# Shaping a minibinder against a response regulator

A phenylalanine on a helix is the landmark of this site on the target, a response regulator. Aliphatic side chains continue along that helix, with acidic residues beside them and two prolines nearby.

Target sequence: MSNSANKVLIVDDDFISLEVLKAMVGQYSVEILTAQSGQEAIDIAMAEKPRLILLDHELPDIDGIDVYCQLADQLGDQIPLVAMVTGHQGDDFAQRCEAAGINKRLHKPVQPIELAELLRIASSVE

Starting binder, 63 residues: NMNSGNFSSPDLIEIARRIMRRLPDYPEGVEIVVNYLMGKTKSPATYRRLRRMLEDFLRAAAQ

Structure prediction before any mutation:
Amino acid sequence: MSNSANKVLIVDDDFISLEVLKAMVGQYSVEILTAQSGQEAIDIAMAEKPRLILLDHELPDIDGIDVYCQLADQLGDQIPLVAMVTGHQGDDFAQRCEAAGINKRLHKPVQPIELAELLRIASSVE
Amino acid sequence: NMNSGNFSSPDLIEIARRIMRRLPDYPEGVEIVVNYLMGKTKSPATYRRLRRMLEDFLRAAAQ
Repeated sequence: MSNSANKVLIVDDDFISLEVLKAMVGQYSVEILTAQSGQEAIDIAMAEKPRLILLDHELPDIDGIDVYCQLADQLGDQIPLVAMVTGHQGDDFAQRCEAAGINKRLHKPVQPIELAELLRIASSVE
Repeated sequence: NMNSGNFSSPDLIEIARRIMRRLPDYPEGVEIVVNYLMGKTKSPATYRRLRRMLEDFLRAAAQ
């Protein structure tokens, strides 16, 4: 059973942003998981082992970089593909992402071609 | 309503309006999302309303 290849976790506390990403990901044969806080995202990622996490930085409890760092601490090299999804990009944010080891950053709204590429990459990781 | 996917017909129409307002320059994305919303209703009237809203949006975007 290759269940992890079929799971995408979307993390965003903004209802409209969440529905937009659910609609876009829903065009693919994947299981969509959602979280509206950083702690919820960590709990779901640990339990469900998604292959891709679309992670908003601004969350109500902890920020997205902190979520990534906690997952990296717990999963090590088994951390799934994580893409940070942000409405704005500043110089400080890009540097903080790189320092944390986050290599994929997308600007909202996520373009269909960007999502297709992420899903292709996630499914190629056994 | 906490993103359970259980939307009433008035909610779907309002969601479509908010998406179109937020993404006026992204017709490809709006089309994807509104088609997704159309799939969530069994009301023919709501389906036709959403379809007309999308058609009007795409026509305006082509101007």

The binder's first helix lays I15, R18 and I19 against target F15, I16 and V20, while its R22 forms a salt bridge with target D14. Its second helix covers target A23, M24 and Q27, and its loops reach target F15 and the prolines.

Structures and binding effects alike are a model's predictions, presumably sensible but never measured. Each mutant is compared with the reference, the best design so far, and its edits are kept only if it becomes the new reference. Residues are the binder's unless marked as the target's.

## F7E

F7, in a loop, rests against target F15 and E19. Under F7E, predicted binding to the target is worse. The mutant has no reliable placement. Glutamate probably costs twice, removing an aromatic contact and bringing a negative charge close to target E19.

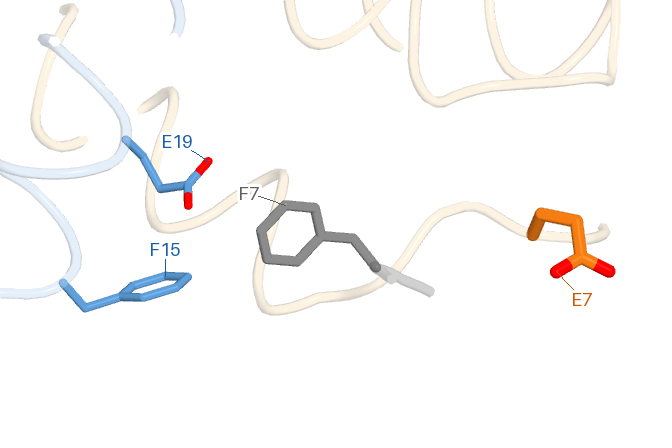
F7E overlaid on the reference pose, with the old side chain gray, the new one orange, and target F15 and E19 blue. Each close-up shows one of several predicted models, with close polar atoms joined by dashes; the description keeps to bonds found in a majority of the models.

## F7Y

The same ring beside target F15 and E19 now gains a hydroxyl. The F7Y mutation is predicted to leave affinity about the same. Y7 makes a hydrogen bond to target E19, perhaps only repaying the cost of stripping water from both groups.

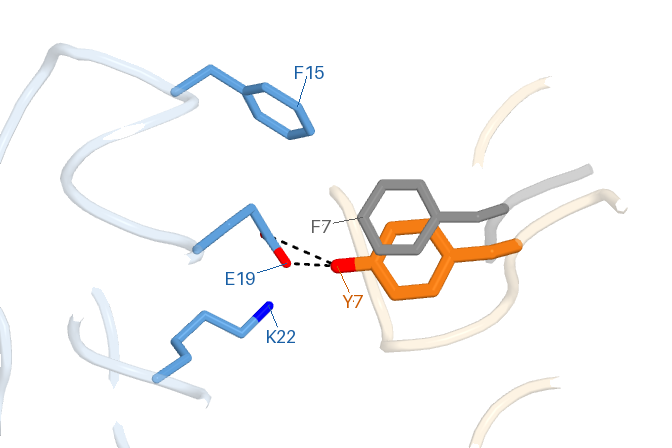
F7Y beside target F15, E19 and K22.

## Y36F

Y36, on the second helix, leans on target A23. Carrying Y36F, the modelled complex appears less stable than the reference. Its geometry is uncertain. The hydroxyl seems to matter, although the contact with an alanine does not explain why.

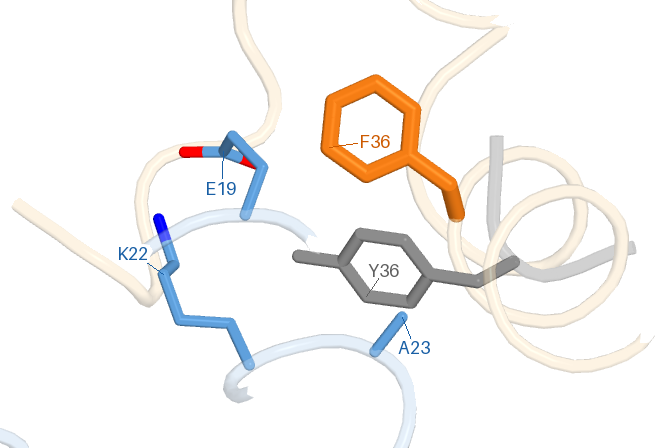
Y36F overlaid on the reference pose, near target E19, K22 and A23.

## Y26V+E28L

Loop residue Y26 covers target P109, Q111 and P112 and hydrogen-bonds to the backbone of target V110. E28, on the second helix, grazes target P112. Y26V+E28L: a worse binder, by prediction. No dependable arrangement emerges. Valine lacks the ring's reach and hydroxyl, but the leucine may share the blame.

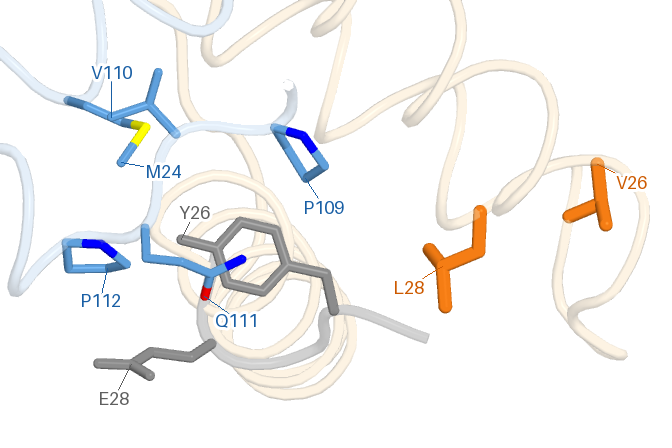
Y26V+E28L overlaid on the reference pose, near target M24 and P109 through P112.

## I32L+V33M+Y36K

Along the second helix, I32 meets target M24, Q27 and P112, V33 meets target V20 and A23, and Y36 meets target A23. Under I32L+V33M+Y36K, binding is expected to be worse. The new contacts are unresolved. Reshaping three neighbors may spoil the close fit around the target's small alanine.

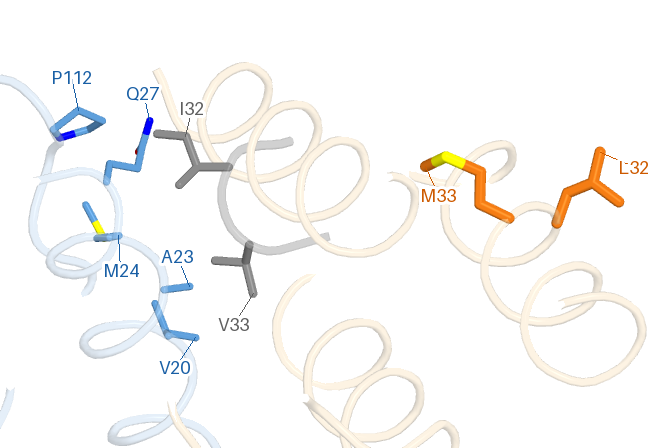
I32L and V33M overlaid on the reference pose, near target V20, A23, M24, Q27 and P112.

## N3F

N3, in the opening loop, has no lasting contact with the target. The N3F mutation leaves computed affinity essentially unchanged. F3 reaches target F15 and Q36, and binder M2 also settles on target F15. Ordering a flexible end may cost as much as these contacts return.

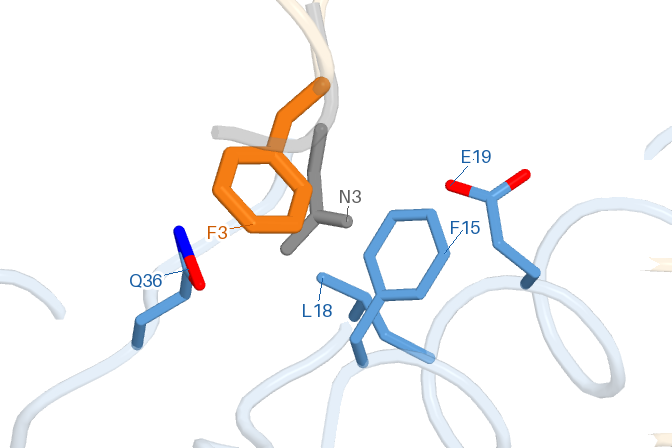
N3F beside target F15, L18, E19 and Q36.

## R18E+V33R

R18 lies against target I16, and V33 against target V20 and A23. Carrying R18E+V33R, the predicted complex appears less stable than the reference. The binder finds no clear seat. Arginine may be too large and polar for the nonpolar patch at position 33, and glutamate may suit the acidic surroundings poorly.

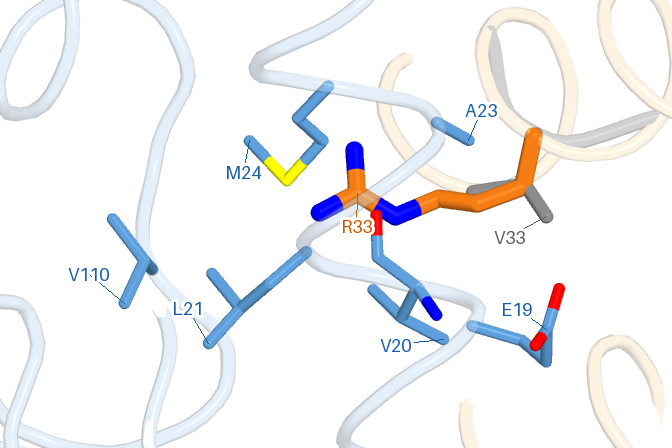
V33R overlaid on the reference pose, near target V20, A23 and M24.

## R18V+I19R+Y26W

R18 and I19 touch target I16 and V20 respectively, while Y26 spans the target's proline segment. R18V+I19R+Y26W: a weaker predicted binder. Its position on the target is unclear. Burying a charge against target V20 is a plausible cause, though the three edits cannot be separated.

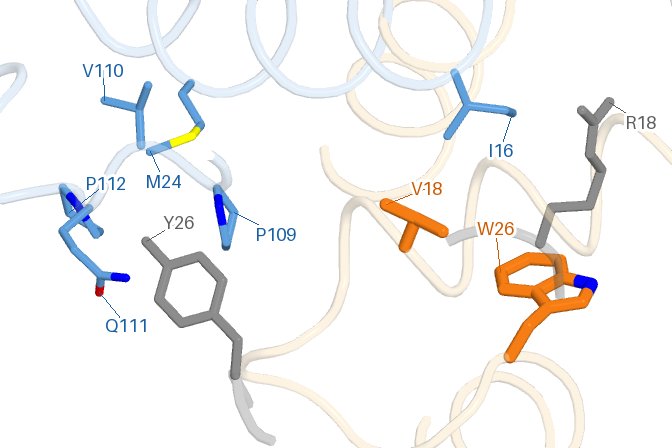
Y26W and R18V overlaid on the reference pose, near target I16, M24 and P109 through P112.

## N3R+I32W

N3 has no steady partner, whereas I32 fits among target M24, Q27 and P112. Under N3R+I32W, modelled binding is worse. No trustworthy contacts can be read. Tryptophan may be awkwardly bulky in this setting, although an effect of the arginine remains possible.

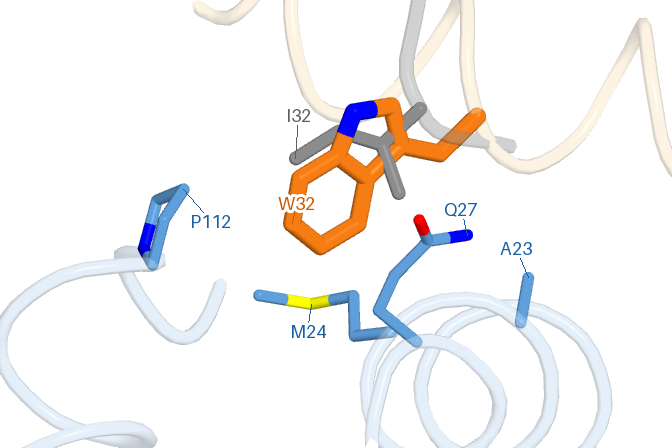
I32W beside target A23, M24, Q27 and P112.

## I32Y

Here I32 changes alone, against target M24, Q27 and P112. The I32Y mutation compromises predicted affinity. The binding geometry is again uncertain. In this background, a compact branched side chain seems to fit better than a long, flat ring.

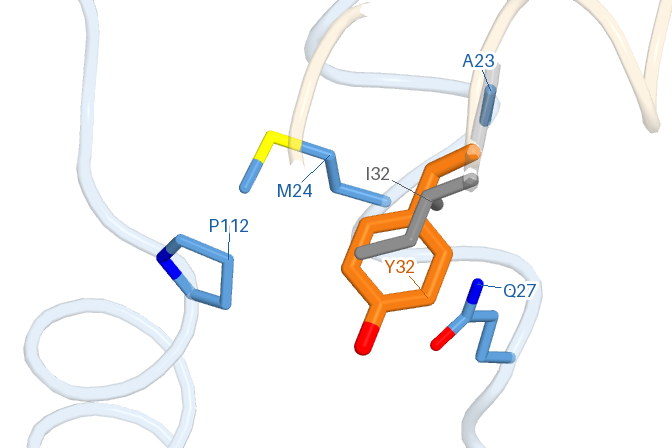
I32Y beside target A23, M24, Q27 and P112.

## I19V+G29I+I32Y

I19 touches target V20, and I32 touches target M24, Q27 and P112. G29, on the second helix, makes no consistent contact. Carrying I19V+G29I+I32Y, the modelled complex appears far more stable than the reference, and this mutant replaces it.

I29 now nestles against target M24, P109 and P112. V19 keeps target V20, which binder L23 also reaches, and Y32 meets target Q27 and P112. Y26 loses its backbone hydrogen bond and its contact with target P112. Filling the space left by glycine with a hydrophobic side chain is the likeliest explanation, but G29I is never tested alone. Since I32Y by itself is unfavorable, the gain presumably depends on one or both companions.

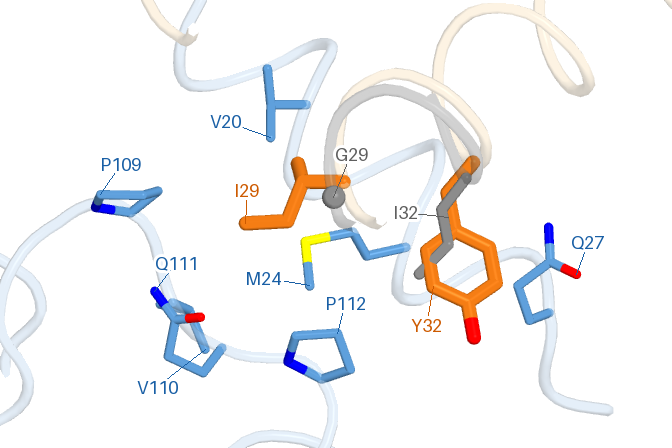
I32Y and G29I among target V20, M24, Q27 and P109 through P112.

## F7Y+V33T

In the new reference, F7 still touches target F15 and E19, and V33 target V20 and A23. F7Y+V33T: a better predicted binder, and the next reference. Y7 retains both contacts and adds a hydrogen bond to target E19. T33, shaped much like valine, keeps its partners. F7Y alone is neutral in the starting design, so the benefit could come from threonine, the pairing or the changed background.

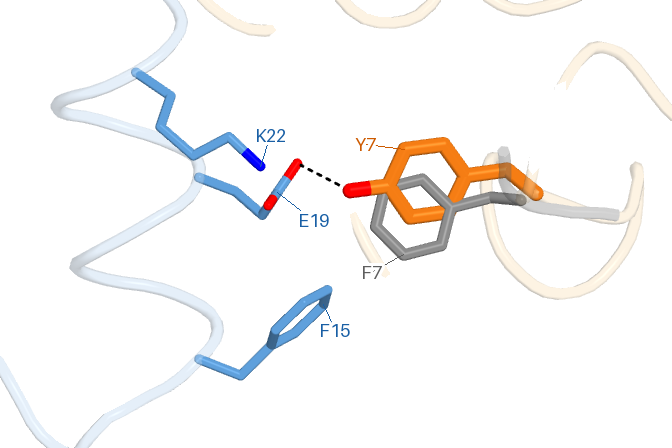
F7Y with target F15, E19 and K22.

## Y7V+Y26E+I29T

Y7 engages target F15 and E19, Y26 target P109 and Q111, and I29 target M24 and both prolines. Under Y7V+Y26E+I29T, computed binding is far worse. No convincing complex forms in the model. Losing two rings and making position 29 smaller and more polar probably strips nonpolar contact from both ends of the site.

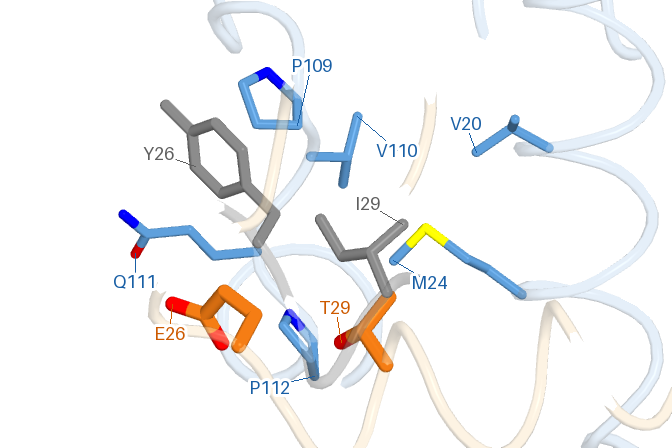
I29T and Y26E near target V20, M24 and P109 through P112.

## I15W+E28L

I15 sits against target F15, and E28 now rests on target P112. The I15W+E28L pair sharply compromises predicted affinity. The binder cannot be placed with confidence. Tryptophan may crowd target F15, but E28L occurs in two unfavorable mutants and cannot be cleared.

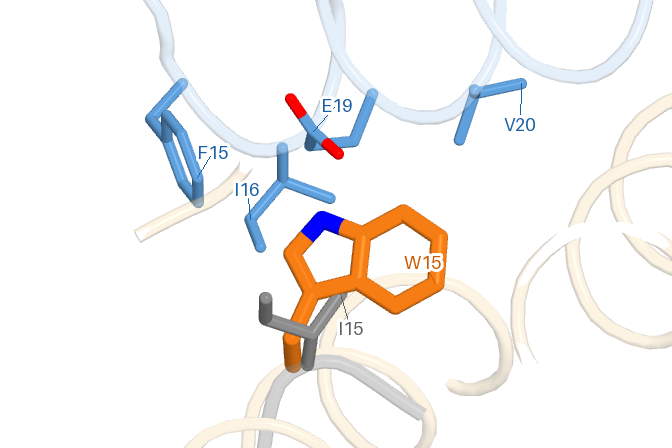
I15W overlaid on the reference pose, near target F15, I16, E19 and V20.

## R18I+Y26V+Y32M

R18 contacts target I16, Y26 target P109 and Q111, and Y32 target Q27 and P112. Carrying R18I+Y26V+Y32M, the computed complex appears much less stable than the reference. Its interface is undefined. Both mutants containing Y26V fare poorly, which suggests, without isolating it, a need for a ring over target P109.

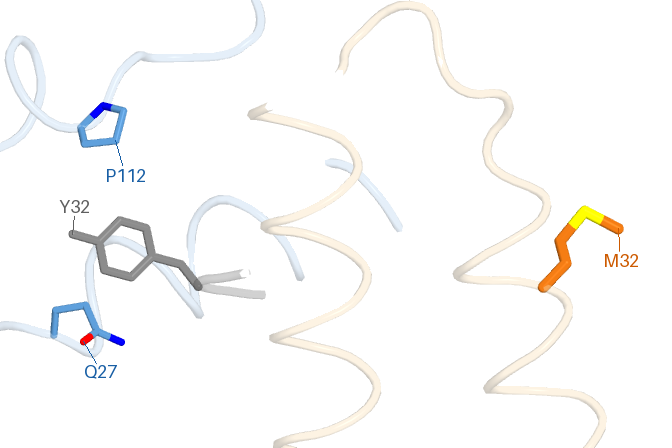
Y32M overlaid on the reference pose, near target Q27 and P112.

## Y26W+Y32S

Y26 lies on target P109 and Q111, and Y32 on target Q27 and P112. Y26W+Y32S: a worse binder in the prediction. W26 preserves both contacts, whereas S32 only brushes target A23, M24 and Q27. Serine probably leaves this patch underfilled, though tryptophan may carry its own cost.

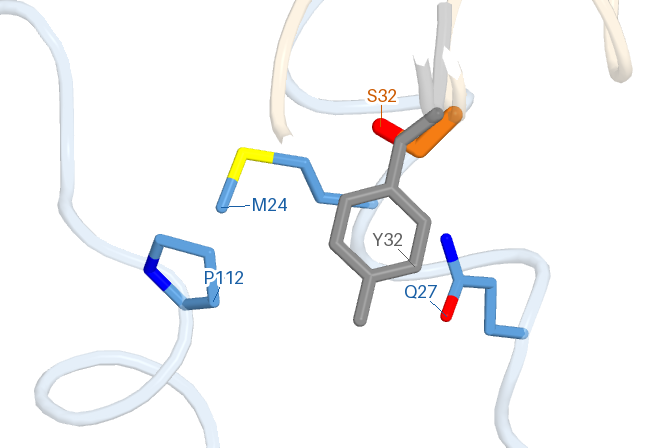
Y32S beside target M24, Q27 and P112.

## R22K+Y32F

R22 pairs with target D14, lies along target I16 and hydrogen-bonds to target S17. Y32 touches target Q27 and P112. Under R22K+Y32F, binding is predicted to be far worse. No secure placement results. Lysine keeps the charge but lacks arginine's broad array of hydrogen-bond donors, so it may fail to serve both polar partners. The lost tyrosine hydroxyl could also contribute.

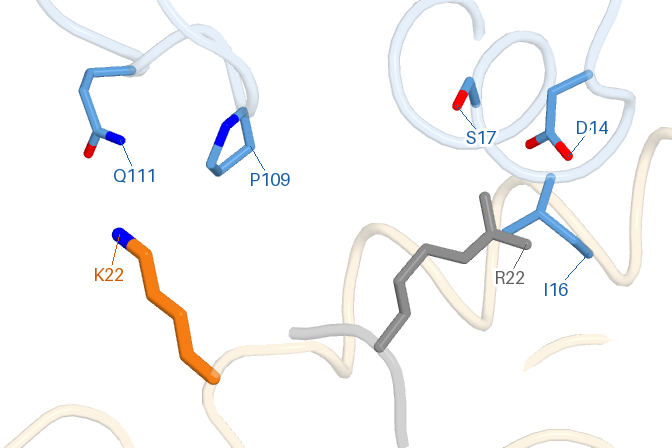
R22K overlaid on the reference pose, near target D14, I16 and S17.

## R18P+Y26H

R18 rests on target I16, and Y26 on target P109 and Q111. The R18P+Y26H pair lowers expected affinity. P18 still touches target I16, and binder I15 gains target E19, but H26 keeps only target P109. The smaller ring covers less, and proline may strain the first helix, so either could explain the decline.

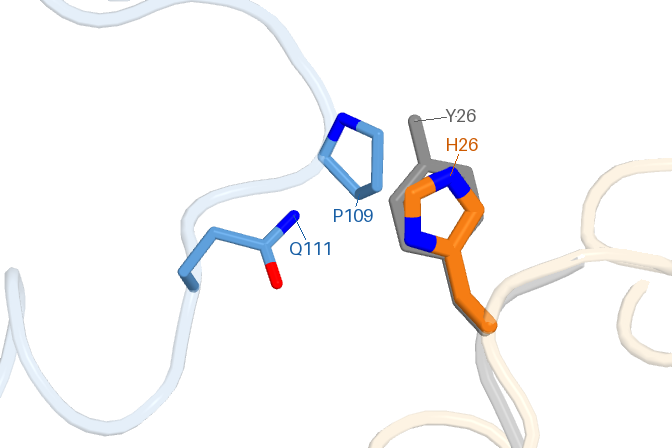
Y26H beside target P109 and Q111.

## Y32I

Y32, against target Q27 and P112, returns to its starting identity. Carrying Y32I, the modelled complex appears more stable than the reference, and the edit is kept. I32 contacts target A23, M24 and Q27, apparently fitting the target helix more snugly. Isoleucine thus outranks tyrosine in two backgrounds, a reminder that a favorable combination can include an unhelpful edit.

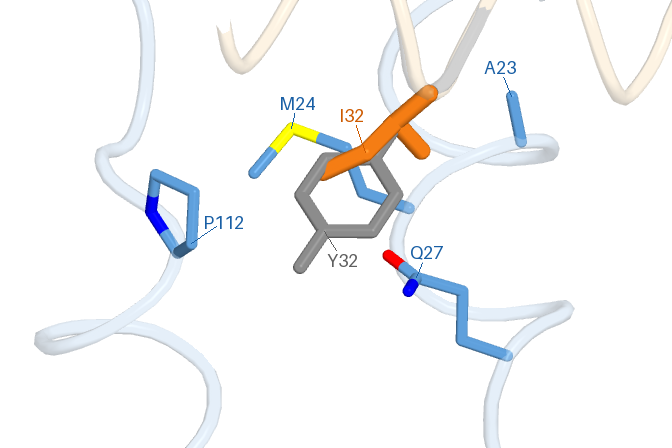
Y32I beside target A23, M24, Q27 and P112.

## The resulting design and what the target wants

The best design of the series carries F7Y+I19V+G29I+V33T. It is predicted to bind far better than the start, through a confidently modelled interface.

Final sequence: NMNSGNYSSPDLIEIARRVMRRLPDYPEIVEITVNYLMGKTKSPATYRRLRRMLEDFLRAAAQ

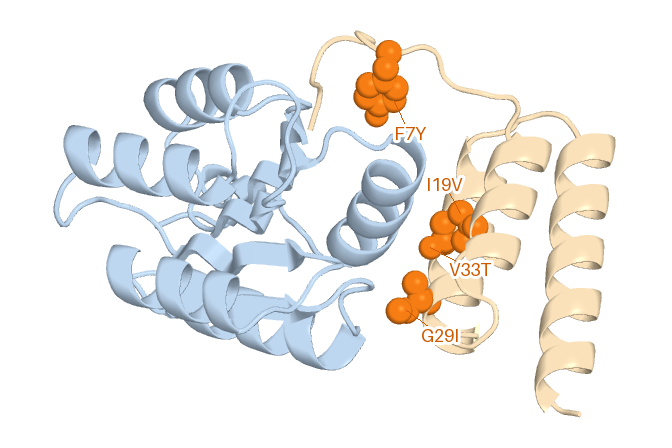
The whole final complex, with the target pale blue, the binder pale orange and the side chains that differ from the start as orange spheres.

The predictions favor a center of medium-sized aliphatic side chains. I29 fills the space between target M24 and the prolines, I32 covers target A23, M24 and Q27, and V19 and L23 share target V20. A small branched residue, threonine or valine, suits position 33. The preference at position 32 rests on single edits, while the others are inferred from combinations and contacts.

Around that center, the favored design keeps arginine at 22 for target D14, with I15 and R18 against target F15 and I16 and E28 against target P112. Tyrosines line the rim: Y7 by target F15 and E19, Y26 over target P109 and Q111, and Y36, hydroxyl intact, by target K22 and A23.

The predictions disfavor a negative charge at 7, phenylalanine at 36 and a large ring at 32. On the less direct evidence of combined edits, they also argue against charges at 19 or 33, extra bulk at 15, lysine at 22, proline in the first helix, and smaller side chains at 26, 29 or 32. Extra contacts from the binder's N-terminal end bring no predicted benefit.